The binder covered a patch of strands and loops, edged by a little helix, on a DUF551 domain-containing protein from Morganellaceae. Aromatic and aliphatic side chains lay there beside charged groups and a glycine-rich turn.

Target sequence: MQGANWVKCSEKNPERVKFILFYAGGETHAGWMLEEGCGFYSIKISKWFDYSDVTYWCDLPLPPTPEGE

The starting binder, an antibody Fv: VH: QVQLLQSGAELVRPGASVTLSCKASGYNFALYPTHWVKQTPVRGLDWIGAFLPFVDDTASNQKVKGRAILTADKSSSTAYMELRSLTSEDSAVYYCTRPGGKPSDTVWGTGTTVTVSS VL: DVLMTQTPLSLPVSLGGQASISCRSSQSLLLGDGYTVLEWYLQKPGQSPKLLIYKGSNRLSGVPDRFSGSGSGTDFTLKISRVETEDLGVYYCFQDLQLPWTFGGGTKLEIK

The two are predicted to dock like this:
């Protein structure tokens, strides 16, 4: 589980109803958390995961910087 | 109390269109996808599609070939499904359903019977 | 599409008897860590479908322990012991691993 600044749900929850990445079922999903302690929705598979099935999340990467040098 | 109230039975002729409604109450409609499922005695349960109000996007089964138009009115918390170019194969009970973040929170509407006959 | 094949289509049982329903998927319903994306529904006459089992074997709160889900990958079974009249209806297996959602063809549980 590498790349982004993954945060454990046990340490800090994402902002509710914000696009994030989260880890569930051994896979990365894009979606959002409904409310603290509630489920996460995966756009990838159009599925809610129960809060207890999601272990990590992170913010989406910042957009690329187009300035070049 | 979470509920999905579906519109009443429809009797329509082949070639016509029908619009079914699914009014949500007791939860924030804009945060949940609403799915539509068709039921016939022969084929059982068939997924038609979903509308995701949060992103204003839809997904639909290729089997309906673009004949199912899924929309919503967030201000009235109502999902709509328009079925176009109806044939006798479209005679069915149609459900709306809203999966929840917990399995116990999943809600199904009461169903709308559509009968297509000449 | 994930094809869900459910047998039998009709299952007559005696009250107090046992029922066994099979569901097979055309591809694995496992996510990367073994999370099973398989559910069982019951639709009683005149009612909407109601969830009984999720993740292949987890009973929803309030579902009696005489309902038991098992299986792996592509081959799943729902067993019902000591069948009661409240158990009658049509049972469906269901996957939401990918769109389109697909259901088994249904098994009508009825008294013989």
């Amino acid at each position: 589980m590498q790349g982004a600044n993954w945060v454990k749900c046990s340490e800090k929850n994402p902002e509710r109803v914000k696009f994030i990445l989260f880890y569930a079922g051994g896979e990365t999903h894009a979606g959002w958390m409904l409310e603290e302690g509630c489920g996460f929705y995966s756009i990838k598979i159009s599925k809610w995961f129960d809060y207890s099935d999601v272990t990590y999340w992170c913010d989406l990467p910042l957009p690329p910087t187009p300035e070049g040098e | 109390q979470v509920q999905l109230l579906q519109s009443g039975a429809e009797l329509v002729r082949p070639g016509a269109s029908v619009t079914l409604s699914c009014k949500a109450s007791g939860y924030n409609f804009a945060l949940y996808p609403t799915h539509w499922v068709k039921q016939t005695p022969v084929r059982g349960l068939d997924w038609i599609g979903a509308f995701l109000p949060f992103v204003d996007d839809t997904a639909s089964n290729q089997k309906v070939k673009g004949r199912a138009i899924l929309t919503a009115d967030k201000s009235s918390s109502t999902a709509y499904m328009e079925l176009r170019s109806l044939t006798s194969e479209d005679s069915a009970v149609y459900y709306c359903t809203r999966p929840g973040g917990k399995p116990s929170d999943t809600v199904w509407g009461t169903g709308t019977t559509v009968t297509v006959s000449s | 599409d994930v094809l869900m094949t459910q047998t039998p289509l009709s299952l007559p049982v005696s009250l107090g008897g046992q029922a066994s329903i099979s569901c097979r998927s055309s591809q694995s319903l496992l996510l990367g860590d073994g999370y099973t994306v398989l559910e069982w529904y019951l639709q009683k006459p005149g009612q909407s479908p109601k969830l009984l089992i999720y993740k292949g074997s987890n009973r929803l709160s309030g579902v009696p322990d005489r309902f038991s889900g098992s299986g792996s990958g592509t081959d799943f079974t729902l067993k019902i012991s000591r069948v009661e009249t409240e158990d009658l209806g049509v049972y469906y297996c269901f996957q939401d691993l990918q769109l389109p959602w697909t259901f088994g063809g249904g098994t009508k549980l009825e008294i013989k």

Structures and outcomes alike were computed by a prediction model, and none was measured in an assay. Numbering is sequential along each chain, with no antibody scheme. Binder residues carry HC (heavy chain) or LC (light chain), and unprefixed residues are the target's.

Initially, HC Leu31, HC Tyr32 and HC Pro33 lay across Val17, Leu34, Tyr41 and Trp48, while the CDR-H3 backbone hydrogen-bonded to Trp48 and Asp50. CDR-L1 held the turn at Gly25, and LC Asp96 paired with Lys47. Each step altered the best design so far, the incumbent, and was ranked against it.

Step 1 combined HC P33S, HC F54R and LC D33L, and predicted binding was reduced. HC Pro33 had rested on Tyr41 and Trp48, HC Phe54 on Val17, Phe19 and Trp32, and LC Asp33 had hydrogen-bonded to the glycine turn. Polar replacements may have suited the nonpolar contacts poorly, but the variant could not be placed reliably, so its contacts were unknown.

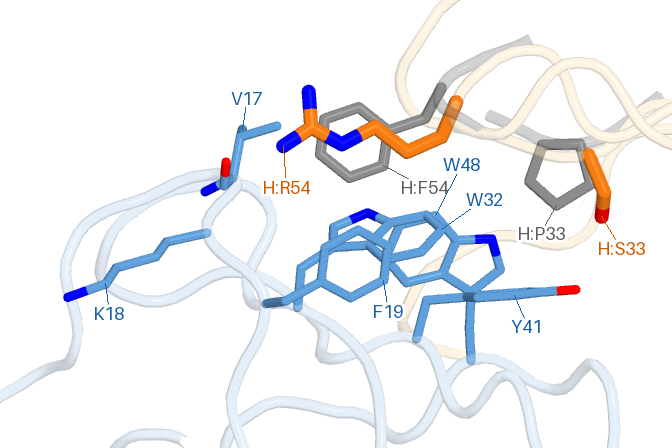
HC F54R and HC P33S laid onto the earlier pose, with old side chains gray, new ones orange, and target residues including Phe19, Trp32, Tyr41 and Trp48 blue. Here and below, any dashes link polar atoms that lie close in one sampled model; the text goes by what most predictions agree on, which may be fewer bonds.

In step 2, HC Y32I, HC G101F and LC G32H ranked lower. The tyrosine had covered Leu34 and Trp48, and the glycines had made backbone hydrogen bonds, HC Gly101 to Asp50 and LC Gly32 to Gly25 and Glu27. No dependable pose emerged, leaving lost aromatic packing and added bulk as possible causes.

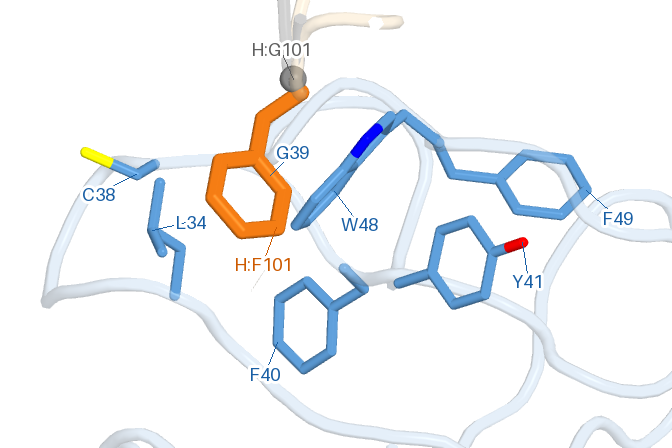
HC G101F laid onto the earlier pose, near target Leu34, Cys38, Gly39 and Trp48.

With HC F54T and LC D96Y in step 3, predicted binding was essentially unchanged. The smaller threonine retained Trp32 but gave up Val17 and Phe19. LC Tyr96 lay against Ile45 and Lys47, while LC Glu39 took over the salt bridge to that lysine, perhaps compensating for the missing aspartate. The starting design remained the incumbent.

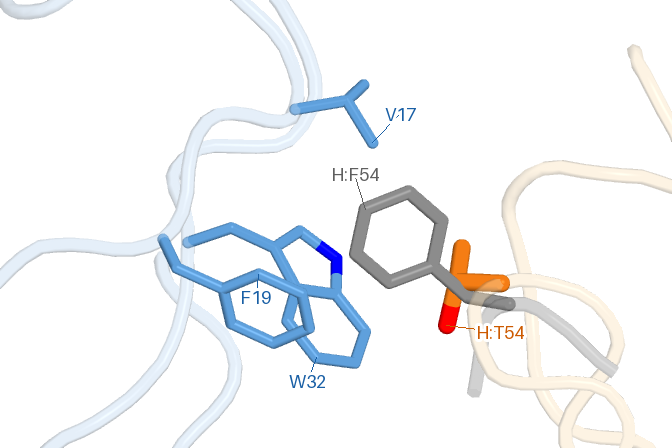
HC F54T beside target Val17, Phe19 and Trp32.

Step 4 introduced HC L52D and HC G101P, and predicted binding was greatly improved. The proline kept the backbone hydrogen bond to Asp50 and added packing against Cys38, Gly39 and Trp48, while HC Lys102 gained a salt bridge to Asp50. HC Asp52 only grazed Trp32 and Tyr41, whereas the leucine had packed against Tyr41. The proline ring plausibly filled space and stiffened the loop, although neither substitution was tested alone. Both were carried forward.

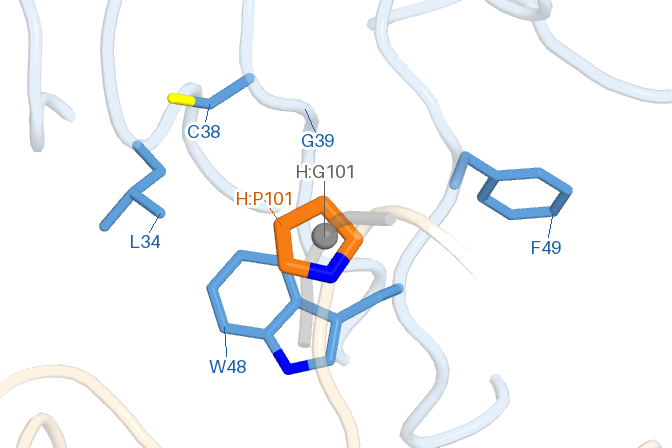
HC G101P beside target Leu34, Cys38, Gly39 and Trp48.

HC Y32R, LC D33N and LC K55H, tried in step 5, ranked far lower. They removed the aromatic ring on Leu34 and Trp48, altered a hydrogen-bonding partner of the glycine turn, and took away the lysine paired with Asp53. The modelled complex was too uncertain to show what replaced these interactions.

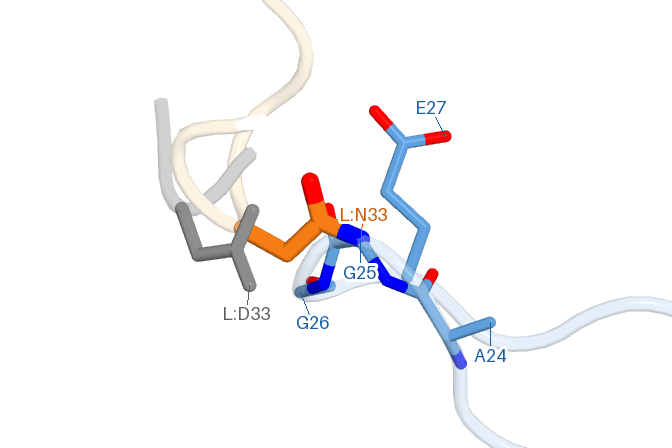
LC D33N laid onto the earlier pose, near target Ala24, Gly25, Gly26 and Glu27.

Step 6 brought HC F54L, HC V55I and LC Y35N, and the design ranked higher. Leucine preserved the contacts with Val17 and Trp32, and isoleucine reached Phe19 and Ile43 where valine had hardly met the target. LC Asn35 exchanged the tyrosine's broad packing for a hydrogen bond to Asp53. Better nonpolar fit may have outweighed the losses, which included the backbone bond from HC Pro101 to Asp50. This became the incumbent.

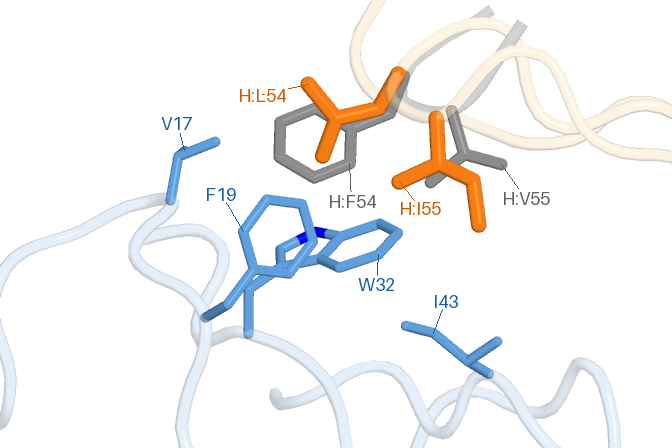
HC F54L and HC V55I beside target Val17, Phe19, Trp32 and Ile43.

In step 7, HC P33M, HC D52W and LC D96E sharply reduced predicted binding. Methionine still touched Tyr41, and tryptophan added packing and a hydrogen bond there, but HC Ile55 lost Ile43. LC Glu96 kept the negative charge yet lost the salt bridge to Lys47, suggesting that this pairing depended on side-chain length too.

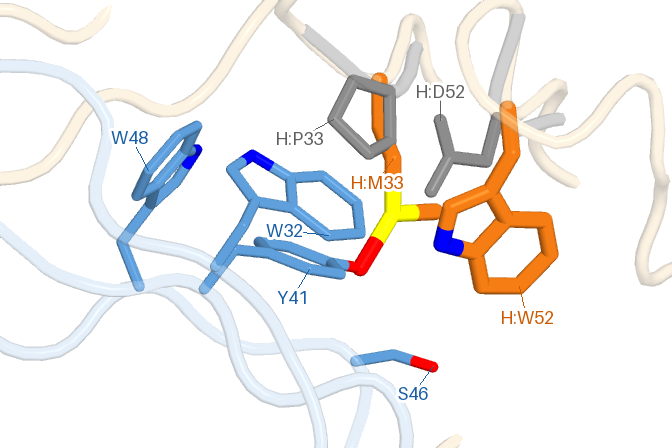
HC D52W and HC P33M beside target Trp32, Tyr41, Ser46 and Trp48.

Step 8 tested HC T106L, LC L31D and LC W101H, and predicted binding was improved. Where the tryptophan had made no lasting contact, LC His101 hydrogen-bonded to the Ile45 backbone and lay against Ser46, so a smaller polar ring may have fitted better. LC Asp31 touched Gly25 as leucine had, and HC position 106 had no stable contact before or after. Elsewhere, HC Pro33 regained Trp48 and HC His35 met Ser46. All three substitutions were kept.

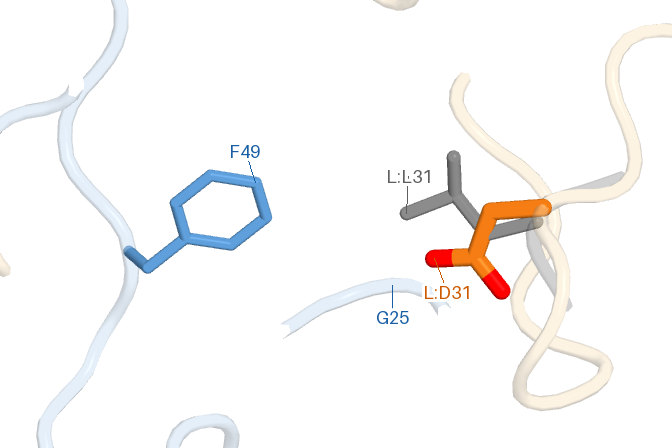
LC L31D beside target Gly25 and Phe49.

The step 9 variant, with HC P33K, LC G32L and LC D96N, ranked far lower. Lysine hydrogen-bonded to Tyr41 and Ser46 but lacked the proline's packing on Trp48, which HC Pro99 also lost. LC Leu32 preserved the backbone bond to Gly25, while neutral LC Asn96 touched Lys47 without a salt bridge. The new hydrogen bonds apparently could not repay the lost packing and charge pairing.

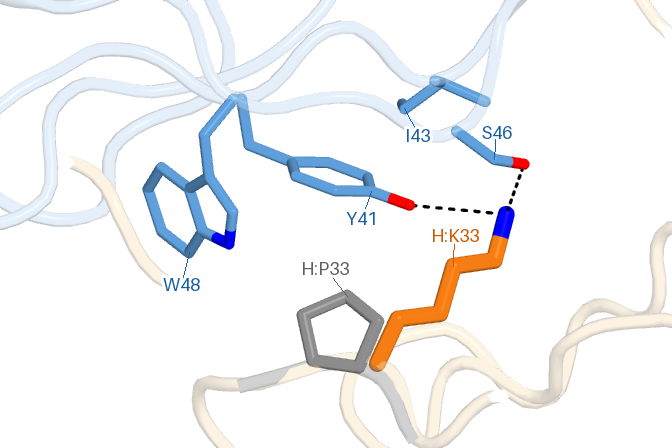
HC P33K beside target Tyr41, Ile43, Ser46 and Trp48.

In step 10, HC A59S, LC G32E and LC V37Y left predicted binding about the same. Serine turned a marginal contact with Ser46 into a hydrogen bond, and tyrosine reached further than valine to pack on Lys47 and Phe49. However, LC Glu32 touched Gly26 without the former backbone bond to Gly25, and LC Asp33 lost its bond to Gly26. Gains and losses may have cancelled, and the incumbent stayed.

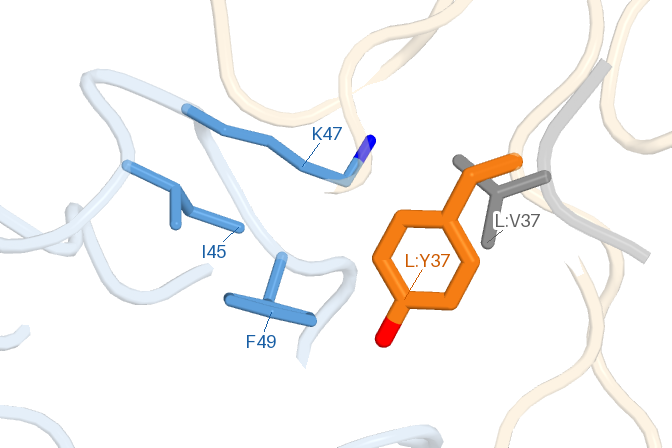
LC V37Y beside target Ile45, Lys47 and Phe49.

Step 11 paired LC G32S with LC D96Y and ranked lower. Serine only brushed the glycine turn, losing the backbone bond to Gly25, and tyrosine met Lys47 without pairing its charge. Unlike in step 3, no replacement salt bridge appeared, which may help explain the different result.

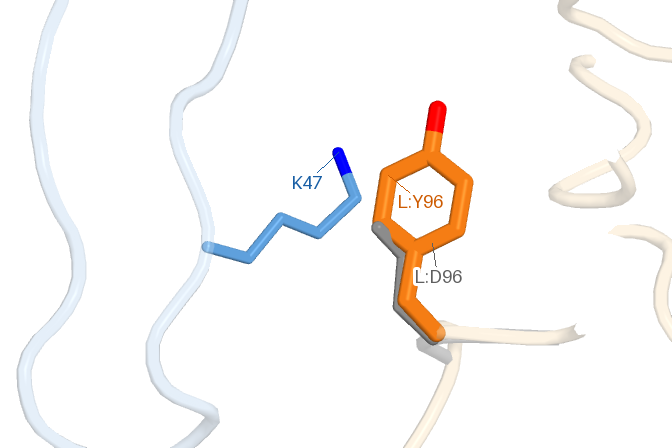
LC D96Y beside target Lys47.

After HC L31F, HC P33F and HC P101D in step 12, predicted binding was greatly reduced. The original residues had covered much of the nonpolar patch, including Val17, Leu34, Tyr41 and Trp48. Larger rings could have crowded it, and a carboxylate is costly to bury, but there was no trustworthy pose to support either idea.

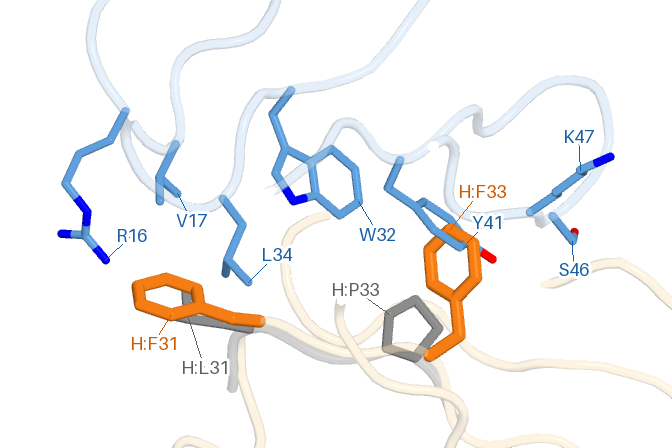
HC L31F and HC P33F laid onto the earlier pose, near target Val17, Trp32, Leu34 and Tyr41.

Step 13, HC A50D with LC L99I, ranked about level with the incumbent. The aspartate hydrogen-bonded to Tyr41 and Ser46, which alanine had scarcely reached, and isoleucine took leucine's place against Ile45. Polar groups must shed water to bond at an interface, which may have offset the gain. Neither substitution was retained.

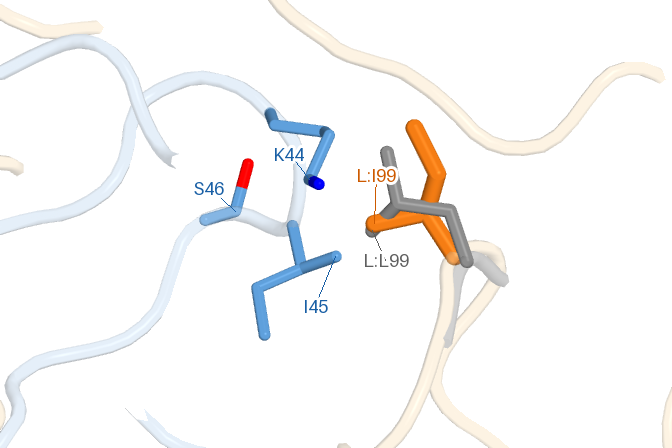
LC L99I beside target Lys44, Ile45 and Ser46.

In step 14, HC P99D, LC D31R and LC H101W reduced predicted binding. HC Asp99 kept the backbone bond to Trp48 but lost the proline's packing there. LC Arg31 gained a salt bridge to Asp53 while bringing positive charge close to Lys47. The restored tryptophan touched Ser46 and Lys47 without histidine's bond to Ile45, and LC Asp33 lost its bonds to the turn. Any of these costs could have contributed.

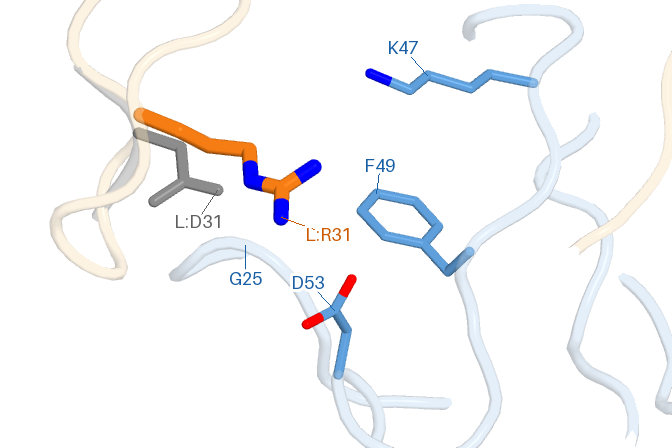
LC D31R beside target Gly25, Lys47, Phe49 and Asp53.

Step 15 made LC D33T and LC K55P, and predicted binding was effectively unchanged. Threonine stayed against Gly25 without the aspartate's hydrogen bonds, and proline gave up the salt bridge to Asp53. Those interactions therefore seemed dispensable in this setting. The incumbent was retained.

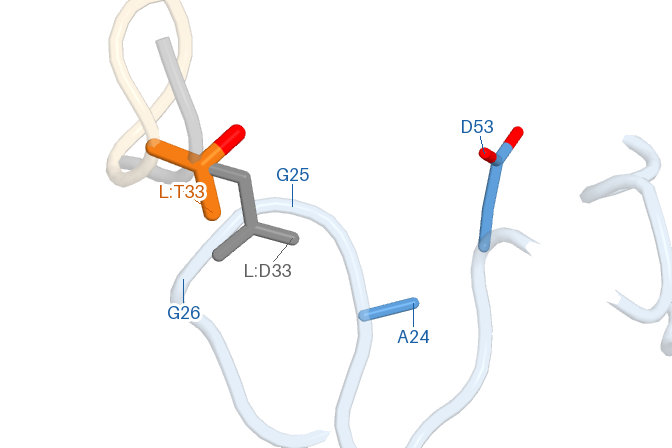
LC D33T beside target Ala24, Gly25, Gly26 and Asp53.

HC L31W, HC P33L and LC G32D, in step 16, ranked far lower. HC Leu31 had fitted against Val17 and Leu34, HC Pro33 against Tyr41 and Trp48, and LC Gly32 had bonded to Gly25. As in step 12, added bulk in CDR-H1 was a possible cause, but the binder's placement was too uncertain to tell.

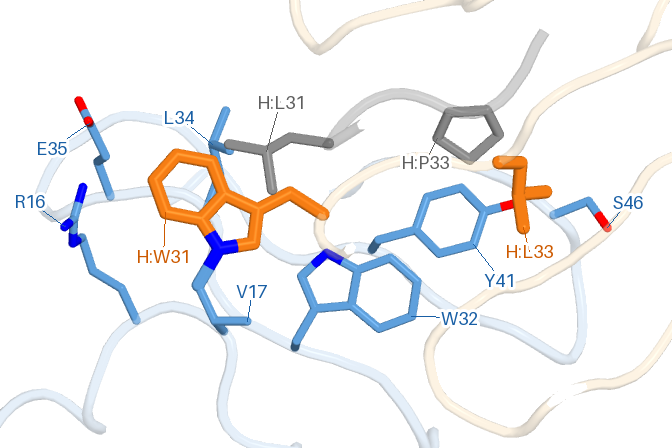
HC L31W and HC P33L laid onto the earlier pose, near target Val17, Trp32, Leu34 and Tyr41.

Step 17 combined HC I55D, HC K102Q and LC L97S, and predicted binding was strongly reduced. HC Asp55 traded packing on Ile43 for a salt bridge to Lys44, glutamine lost the bridge to Asp50, and serine gave up a faint contact with Ile45. HC Pro33 and HC Pro99 also stopped packing on Trp48, and HC Pro101 on Cys38, suggesting a wider loosening that the new charge pair could not offset.

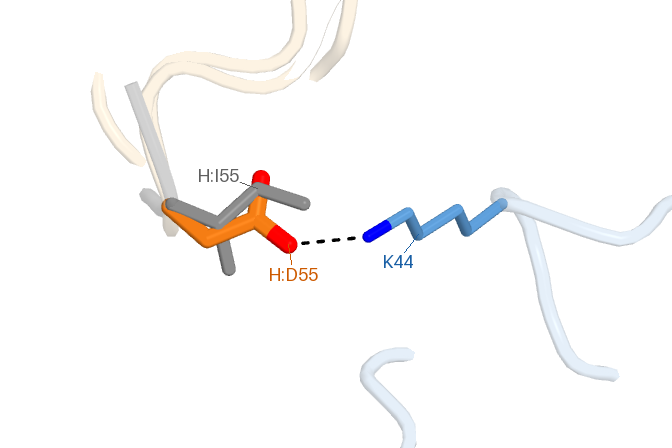
HC I55D near target Lys44, with the old binder laid onto the new pose.

The best design overall was the incumbent from step 8, which ranked far higher than the start and had a confidently predicted interface. It carried HC L52D, HC F54L, HC V55I, HC G101P, HC T106L, LC L31D, LC Y35N and LC W101H.

Final sequences: VH: QVQLLQSGAELVRPGASVTLSCKASGYNFALYPTHWVKQTPVRGLDWIGAFDPLIDDTASNQKVKGRAILTADKSSSTAYMELRSLTSEDSAVYYCTRPGPKPSDLVWGTGTTVTVSS VL: DVLMTQTPLSLPVSLGGQASISCRSSQSLLDGDGNTVLEWYLQKPGQSPKLLIYKGSNRLSGVPDRFSGSGSGTDFTLKISRVETEDLGVYYCFQDLQLPHTFGGGTKLEIK

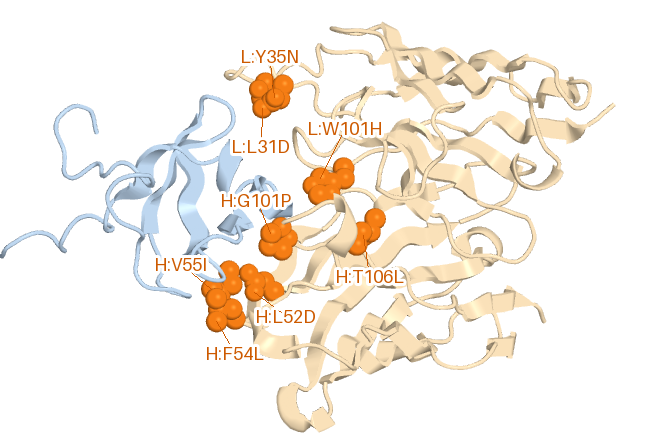
The whole final complex, with the target pale blue, the binder pale orange, and side chains that differ from the start as orange spheres.

Against this target, the predictions favored close nonpolar packing around Trp48, Tyr41, Leu34 and Val17, supplied by HC Leu31, aromatic HC Tyr32 and compact prolines at HC 33, 99 and 101. Aliphatic side chains at HC 54 and 55 extended that cover to Trp32 and Ile43. Around it, the favored design paired HC Lys102 with Asp50 and the short acid LC Asp96 with Lys47, and bonded to the target backbone through LC His101 and LC Gly32.

The predictions argued against bulk or charge in CDR-H1, acids replacing the CDR-H3 prolines, and leaving Lys47 or Asp50 unpaired. Every variant that replaced HC Pro33 ranked lower, whereas the Asp53 salt bridge appeared optional and extra hydrogen bonds did not reliably help. Since substitutions always came in groups, these preferences for individual positions remained inferences.